Engineer: The target is a bacterial DUF4258 domain-containing protein: MTDQTMDYILTQHARDVLAKRQIEIHWMEQVLTAPEVIEPDPVDPNLEHRLARVPQFGDRVLRAIISSKRKPPLVVTVLFDRRRTIP

The starting nanobody, numbered sequentially along its chain, is: QLQLQESGPGLVKPSETLSLTCTVSGGSIDNFEYAWGWIRQPPGKGLEWIGHIDDEEDTEYNPSLENRVTISVDTSKNQFSLKLSSVTAADTAVYYCARWRAFLIREGVVAYRGQGTLVTVSS

Co-folded model of the target and the binder:
């Protein structure tokens, strides 16, 4: 069994939405370490979006918005993107 | 271009309910990136945050107003609204509808706001 880990910090907002949206930490960690898509944030050049399907939850697309220029990276928010598909 | 337009009565009698609508054009209100809400500025005073609502319809309200405020959304009309009950002269202000980035609100980011509408509470 291979585990992937990375250091990161959650903002208070990110902690709140993980709980409110019932997003499992390991789903977020999969997106952070093995994103299928990386996009720049359209407004803040210090932010990027990492997206991946979550096999454990019907291959729904999970989006994490992070400040990757910081060490460790800061996770600003996490959500399932209902309008996005990854073929 | 995103545009926020306030509408509603400019004059409200004391003890009644102030009701405003914000019509959004140039963007969808059903968008995870943004929260939508209201701020106001009483004459000669600073801006006061009233509250906001996100795409999941979760609301947050200013504690000083929370028992009198309702913010709601109508995605089919791309509109959101404010109801403030039991108004007094202290509620006379310019009311602005506004948009924040949902995940930046707690970090003091300035809202994108409409032009504002004056609501006077008077007999």
């Amino acid at each position: 069994m291979t585990d992937q880990t990375m250091d990161y910090i959650l903002t208070q907002h990110a902690r709140d939405v993980l709980a409110k949206r019932q997003i499992e930490i390991h789903w977020m960690e999969q997106v952070l370490t093995a994103p299928e898509v990386i996009e720049p944030d359209p407004v803040d050049p210090n932010l990027e979006h990492r997206l991946a399907r979550v096999p454990q939850f019907g291959d729904r697309v999970l989006r994490a918005i992070i400040s990757s220029k910081r060490k460790p990276p800061l996770v600003v928010t996490v959500l399932f993107d209902r309008r996005r598909t990854i073929p | 271009q995103l545009q926020l337009q306030e509408s509603g009565p400019g004059l409200v009698k004391p003890s009644e309910t102030l009701s405003l609508t914000c019509t959004v054009s140039g963007g969808s209100i059903d968008n995870f990136e943004y929260a939508w809400g209201w701020i106001r500025q009483p004459p000669g005073k600073g801006l006061e945050w009233i509250g906001h609502i996100d795409d999941e319809e979760d609301t947050e309200y200013n504690p000083s107003l929370e028992n009198r405020v309702t913010i709601s959304v109508d995605t089919s009309k791309n509109q959101f609204s404010l109801k403030l009950s039991s108004v007094t002269a202290a509620d006379t202000a310019v009311y602005y509808c506004a948009r924040w980035r949902a995940f930046l609100i707690r970090e003091g980011v300035v809202a994108y706001r409409g032009q504002g509408t004056l609501v006077t509470v008077s007999s």

Analyst: All structures and effects on binding here come from predicted complexes and the scoring of their interfaces, not from measurement.

Engineer: The first round is S28T in the binder's CDR1, where serine just grazes target R83. What happens?

Analyst: It is predicted to be tolerated, and the starting design remains the baseline. The variant cannot be placed reliably on the target, so the threonine's contacts are unknown.

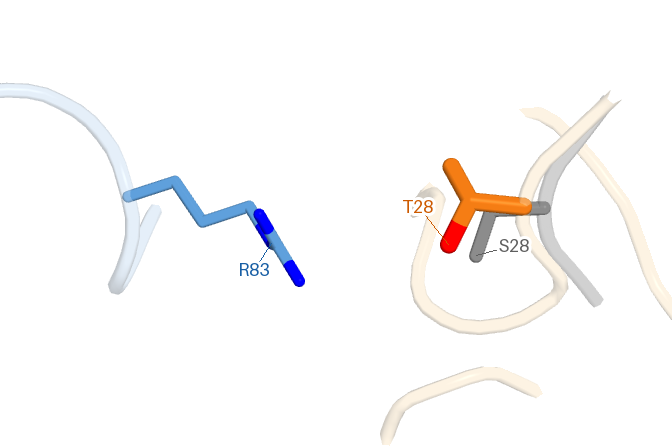
S28T beside target R83, with the old side chain gray, the new one orange and the target blue. Only one of the repeated predictions is pictured each time, with dashes for its possible hydrogen bonds; only those that persist from model to model count as bonds in the text.

Engineer: In CDR3, F103 rests against target I65, V76 and T77. What does F103T do?

Analyst: It scores below the baseline, so F103 stays. No dependable binding arrangement emerges. Threonine is probably too small and polar to cover this largely hydrophobic strand surface.

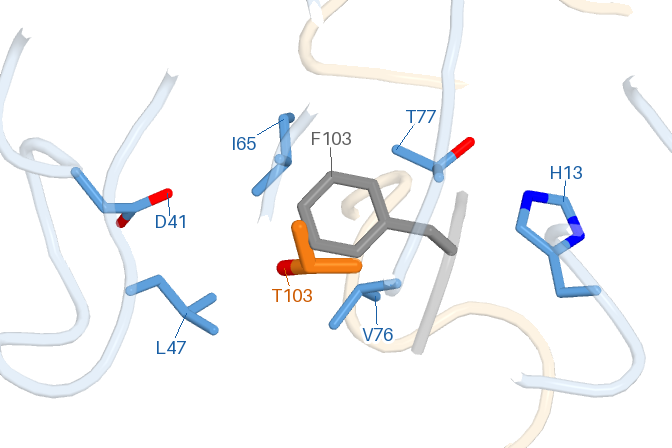
F103T with target I65, V76 and T77.

Engineer: And F103W, against those same residues?

Analyst: The modelled interface improves greatly, making this the new baseline. Tryptophan keeps the contacts with target I65, V76 and T77 and also reaches H13 and L47. Its larger ring system likely buries surface that phenylalanine leaves uncovered.

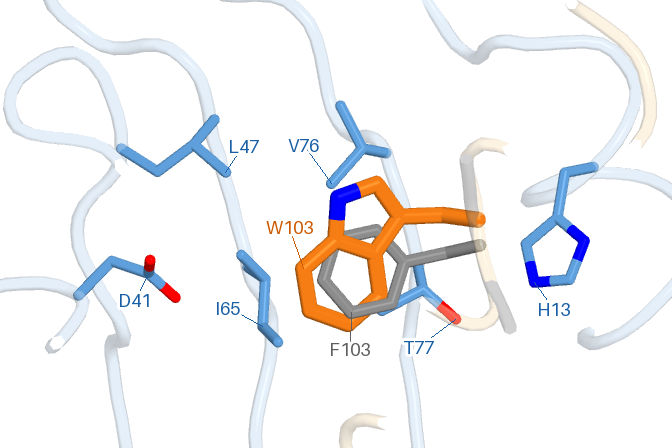
F103W among target H13, L47, I65, V76 and T77.

Engineer: Binder D55, in CDR2, forms a salt bridge with target R82. How does D55Y fare?

Analyst: It scores about level with the baseline and is not kept. Tyrosine lies against target L79 and R82 and hydrogen-bonds to the backbone of F80, with a backbone hydrogen bond to R82 as well. These contacts may compensate for the lost charge pair.

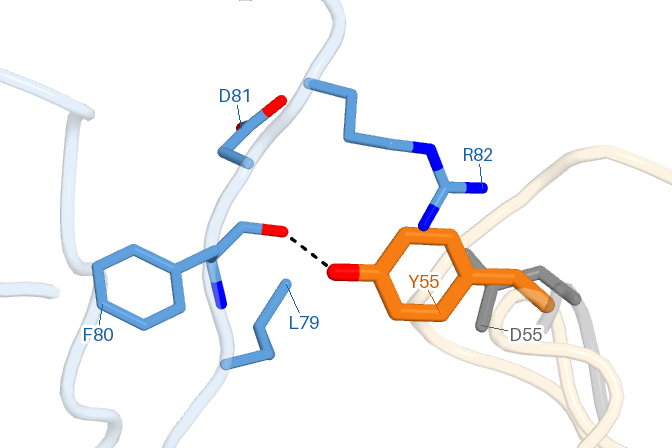
D55Y near target L79, F80 and R82.

Engineer: Next come D58Y and R101K together. In CDR2, D58 touches target K20, while R101 in CDR3 forms a salt bridge with target D41 and leans on V43.

Analyst: The pair is predicted to be damaging and is dropped. Y58 still touches target K20 and hydrogen-bonds to its backbone, and binder D55 gains a salt bridge to target R21. However, K101 has no stable partner, and binder W103 loses target L47. Lysine may lack the reach of arginine, though this round cannot separate the two mutations.

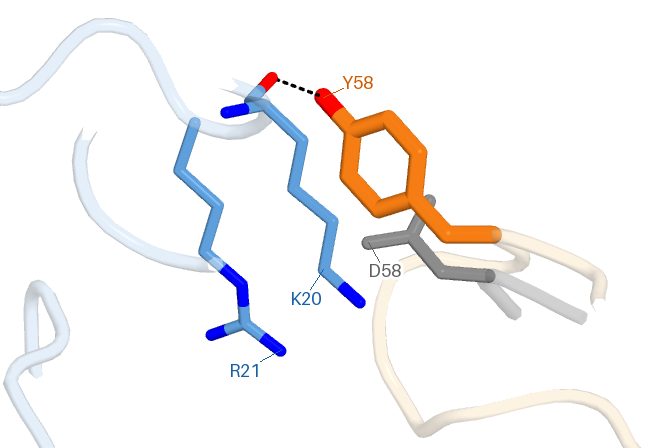
D58Y beside target K20 and R21.

Engineer: R106 in CDR3 lies against target H13 and makes a salt bridge with D16. What about reversing its charge with R106E?

Analyst: The reversal is predicted to be tolerated, and the baseline keeps R106. Glutamate still touches target H13 but sits near the like charge of D16, and binder D55 loses its bridge to target R82. The contacts don't explain why this costs so little; perhaps solvent screens these charges.

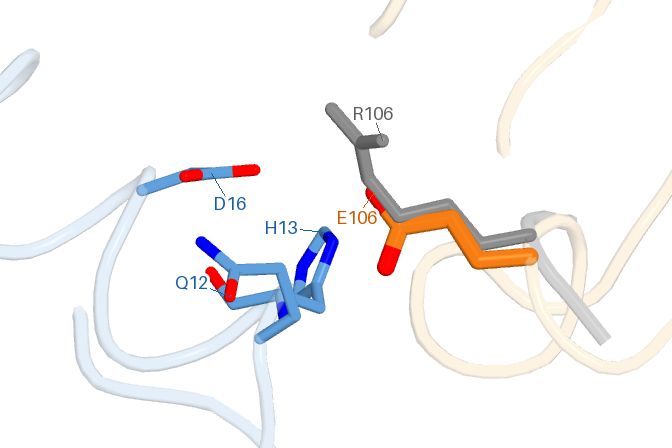
R106E with target Q12, H13 and D16.

Engineer: What if R101V is combined with W103S? The arginine engages target D41 and V43, and the tryptophan covers the target patch around I65.

Analyst: The modelled interface deteriorates sharply, and neither is kept. The binder's placement becomes uncertain. Removing both a charge partner and a broad ring is a plausible cause, but their shares are unclear here.

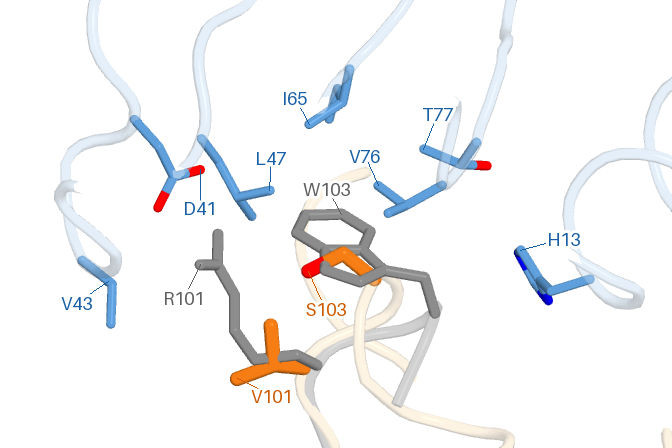
R101V and W103S laid onto the earlier design's pose, with target D41, V43, I65 and neighbours.

Engineer: W103L keeps a hydrophobic side chain where the binder meets target H13, L47, I65, V76 and T77. How does it compare?

Analyst: It scores far below the baseline, with no trustworthy pose. Hydrophobicity alone appears insufficient, since leucine lacks the wide, flat face of an aromatic ring.

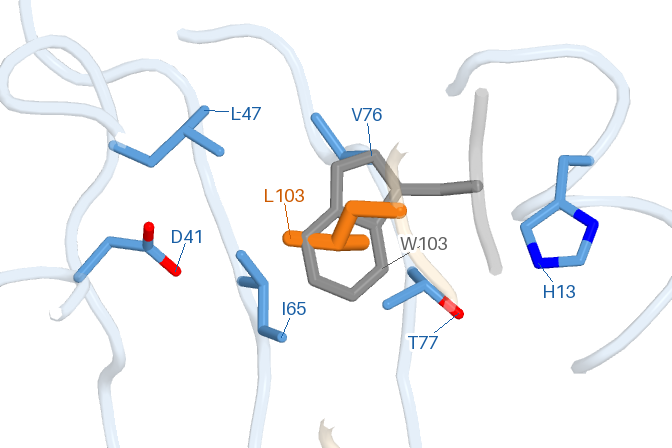
W103L amid target H13, L47, I65, V76 and T77.

Engineer: And W103S by itself, on that same patch?

Analyst: It is predicted to be severely damaging. The complex is uncertain even with binder R101 intact, so this mutation alone could account for the earlier double mutant's drop. W103 stays.

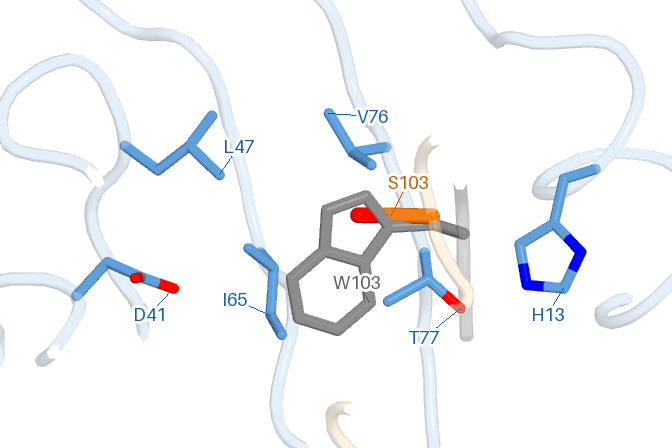
W103S facing target L47, I65, V76 and T77.

Engineer: R101H changes only the binder arginine that pairs with target D41 and touches V43. What follows?

Analyst: The variant falls far below the baseline, and its contacts cannot be read with confidence. Histidine is shorter and mostly uncharged at neutral pH, so it probably cannot serve this acidic target loop as arginine does. R101 is retained.

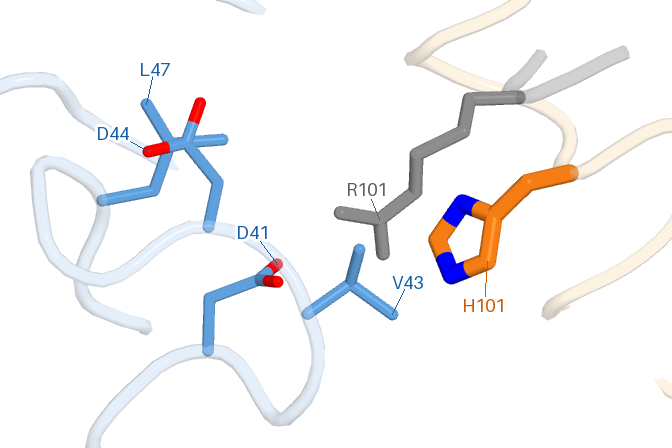
R101H near target D41, V43 and D44.

Engineer: Now W103N comes with R106H. In the baseline both binder residues touch target H13, with W103 also covering the strand patch and R106 pairing with target D16.

Analyst: Together they are predicted to be highly damaging and are discarded. There is no reliable pose to inspect. Earlier rounds point toward the missing tryptophan, though a contribution from H106 remains possible.

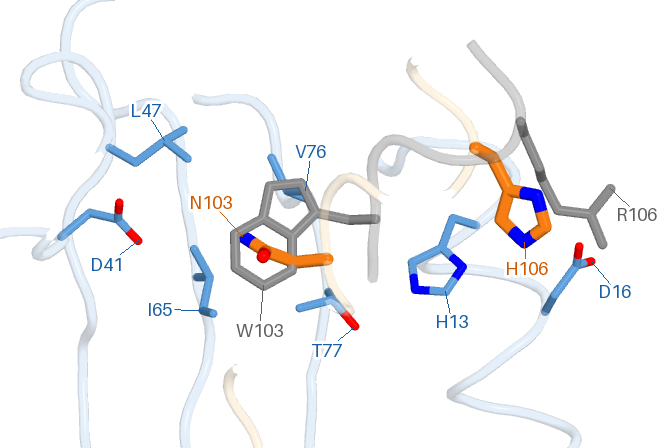
W103N and R106H with target H13, D16, I65 and neighbours.

Engineer: Y34 in CDR1 only brushes target V43. What does Y34M do?

Analyst: The modelled interface deteriorates, so Y34 stays. Methionine makes no consistent target contact, and binder F32 loses its packing against target H49. The tyrosine may help hold CDR1 in shape, which would make it matter beyond its own contacts.

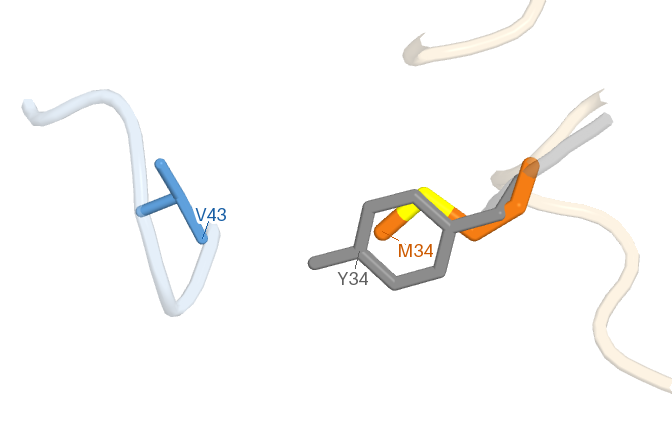
Y34M beside target V43.

Engineer: Back at binder D55, the salt-bridge partner of target R82, how does D55I fare?

Analyst: It scores below the baseline and is set aside. Isoleucine finds no lasting contact with the target. Unlike tyrosine at this position, it seems to give up the bridge without supplying anything in exchange.

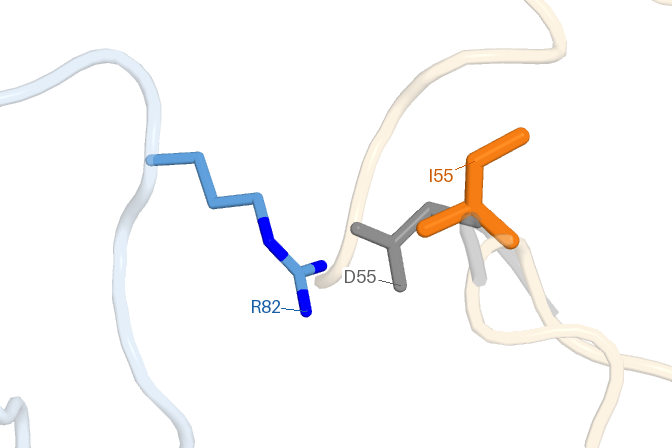
D55I beside target R82.

Engineer: Consider F32D with R106L. F32 in CDR1 sits against target H49, R63 and L79, while binder R106 meets target H13 and D16.

Analyst: This combination scores far lower, leaving the baseline unchanged. The prediction settles on no clear arrangement. Since position 106 tolerates a charge reversal, replacing the ring at 32 with a small acid is the likelier cause, although neither mutation is isolated.

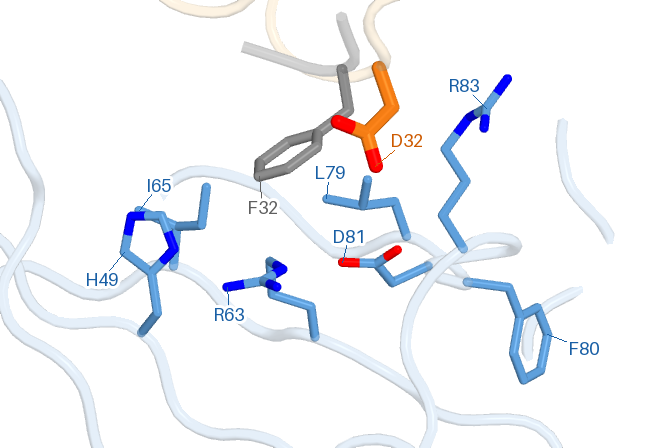
F32D among target H49, R63 and L79.

Engineer: What about D30S with F32H, both in CDR1? In this baseline D30 has only a glancing contact with target R82, and F32 has the packing just described.

Analyst: The modelled interface deteriorates badly, and both are dropped. Again the binder's position is unresolved. Histidine may be too small and polar to replace phenylalanine, but losing an acid near the target's arginines could also matter.

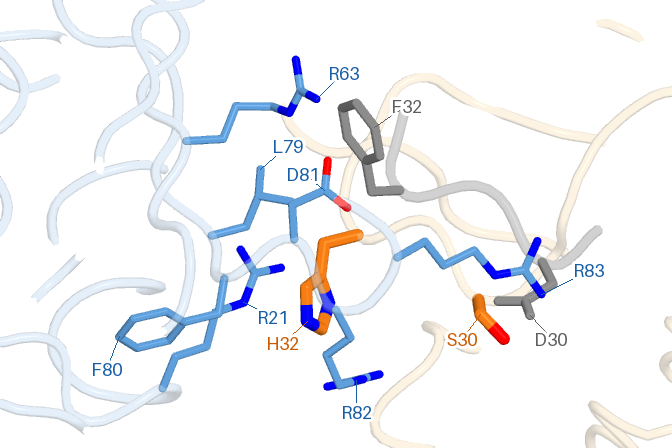
D30S and F32H with target R63, L79, R82 and R83.

Engineer: The next round pairs F32Y with E56Y. Binder F32 contacts target H49, R63 and L79, and E56 in CDR2 skims target R21, F80 and R82.

Analyst: The pair is predicted to be advantageous and joins the baseline. Y32 preserves the ring's packing and adds hydrogen bonds to target H49 and R63. Y56 settles against target R21 and L79 and hydrogen-bonds to the F80 backbone. Either tyrosine could supply the gain by combining an aromatic face with a polar tip.

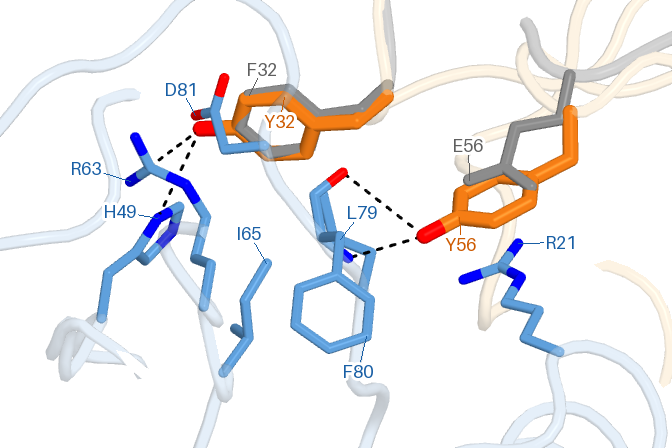
F32Y and E56Y with target R21, H49, R63, L79 and F80.

Engineer: I105 in CDR3 has no persistent contact with the target. What comes of I105V?

Analyst: It scores above the baseline and is carried forward. Valine makes no regular target contact either, so the contacts don't explain the gain. A smaller side chain might subtly change how the loop sits.

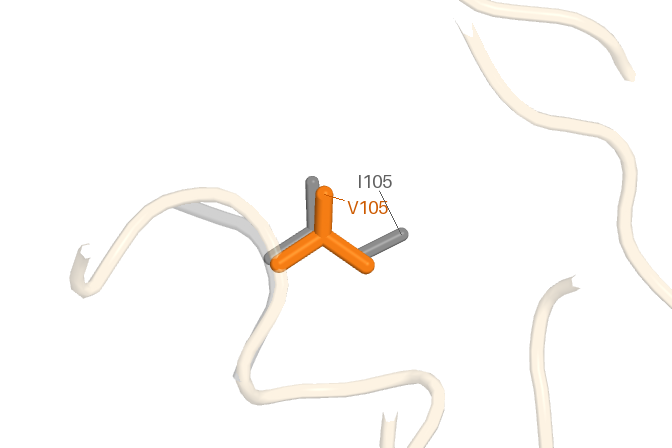
I105V, with no target residue close enough to be drawn.

Engineer: Y32F removes the hydroxyl from binder Y32, which now hydrogen-bonds to target R63 and rests against H49, R63 and L79. What is the effect?

Analyst: It is predicted to be tolerated, with Y32 remaining in the baseline. Phenylalanine keeps that packing and also touches target I65. The ring therefore seems to matter more than the hydroxyl, which suggests that E56Y provides most of the earlier paired gain.

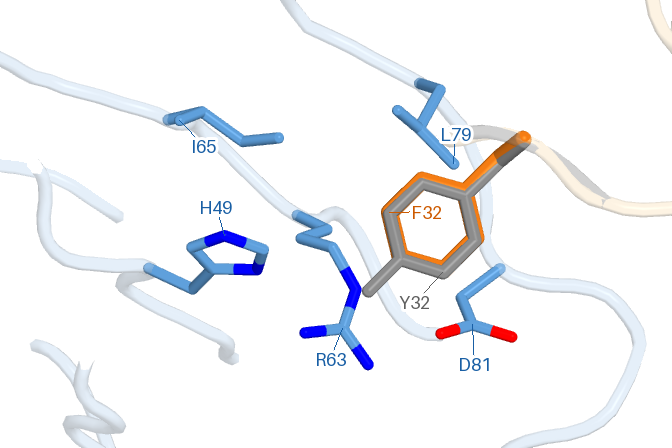
Y32F among target H49, R63, I65 and L79.

Engineer: A102 in CDR3 makes only light contact with target H13. How does A102P do?

Analyst: It is predicted to be damaging, so alanine stays. Proline touches target H13 just as lightly, and binder E33 is no longer close to the like-charged target D41, so the contacts offer no explanation. Proline may constrain the backbone unfavorably between binder R101 and W103.

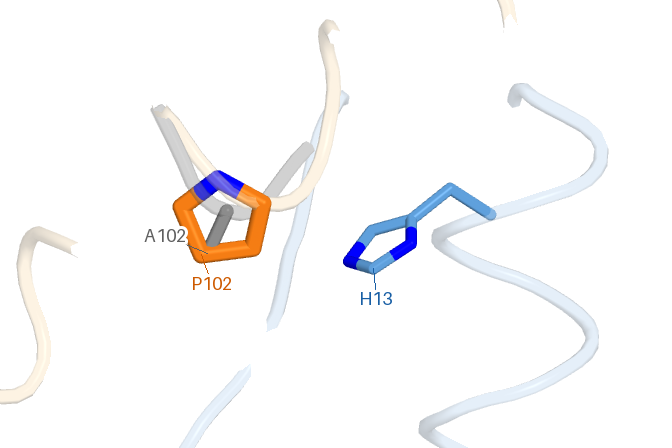
A102P beside target H13.

Engineer: Which design comes out best overall?

Analyst: The one carrying F32Y, E56Y, F103W and I105V. It scores far above the start, and its interface is predicted with confidence. Its sequence is: QLQLQESGPGLVKPSETLSLTCTVSGGSIDNYEYAWGWIRQPPGKGLEWIGHIDDYEDTEYNPSLENRVTISVDTSKNQFSLKLSSVTAADTAVYYCARWRAWLVREGVVAYRGQGTLVTVSS

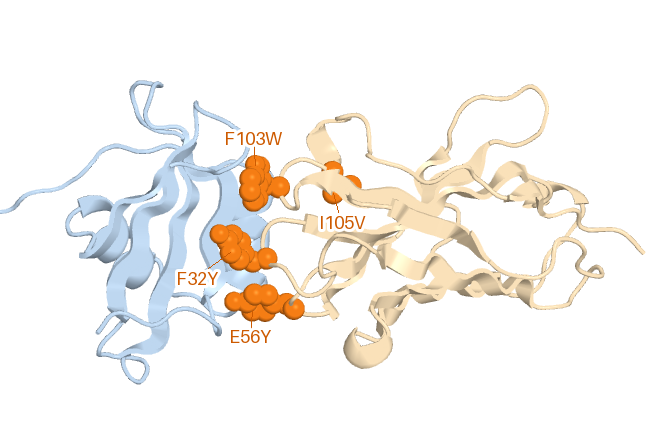
The final complex, with the target pale blue, the binder pale orange and side chains that differ from the start as orange spheres.

Engineer: So what does this target want from a binder?

Analyst: Above all, the predictions favor a large aromatic at binder position 103, with tryptophan spanning target H13, L47, I65, V76 and T77. They also favor arginine at 101 to pair with target D41. Around target L79, they prefer phenylalanine or tyrosine at binder position 32 and probably tyrosine at 56.

The binder's acids meet target arginines in the final model: D30 pairs with R82 and R83, D54 with R21, and D55 with R82. Their individual worth is less certain, and binder position 55 also accepts a tyrosine that makes replacement contacts. Position 106 tolerates glutamate, while valine is favored over isoleucine at 105 for no evident reason.

The predictions argue against smaller, nonaromatic residues at binder position 103, histidine and possibly lysine at 101, and isoleucine at 55. Aspartate and histidine at 32 are suspect, though they appear only in pairs. Proline at 102 and methionine at 34 are also best avoided, probably because these positions support the residues that carry the interface.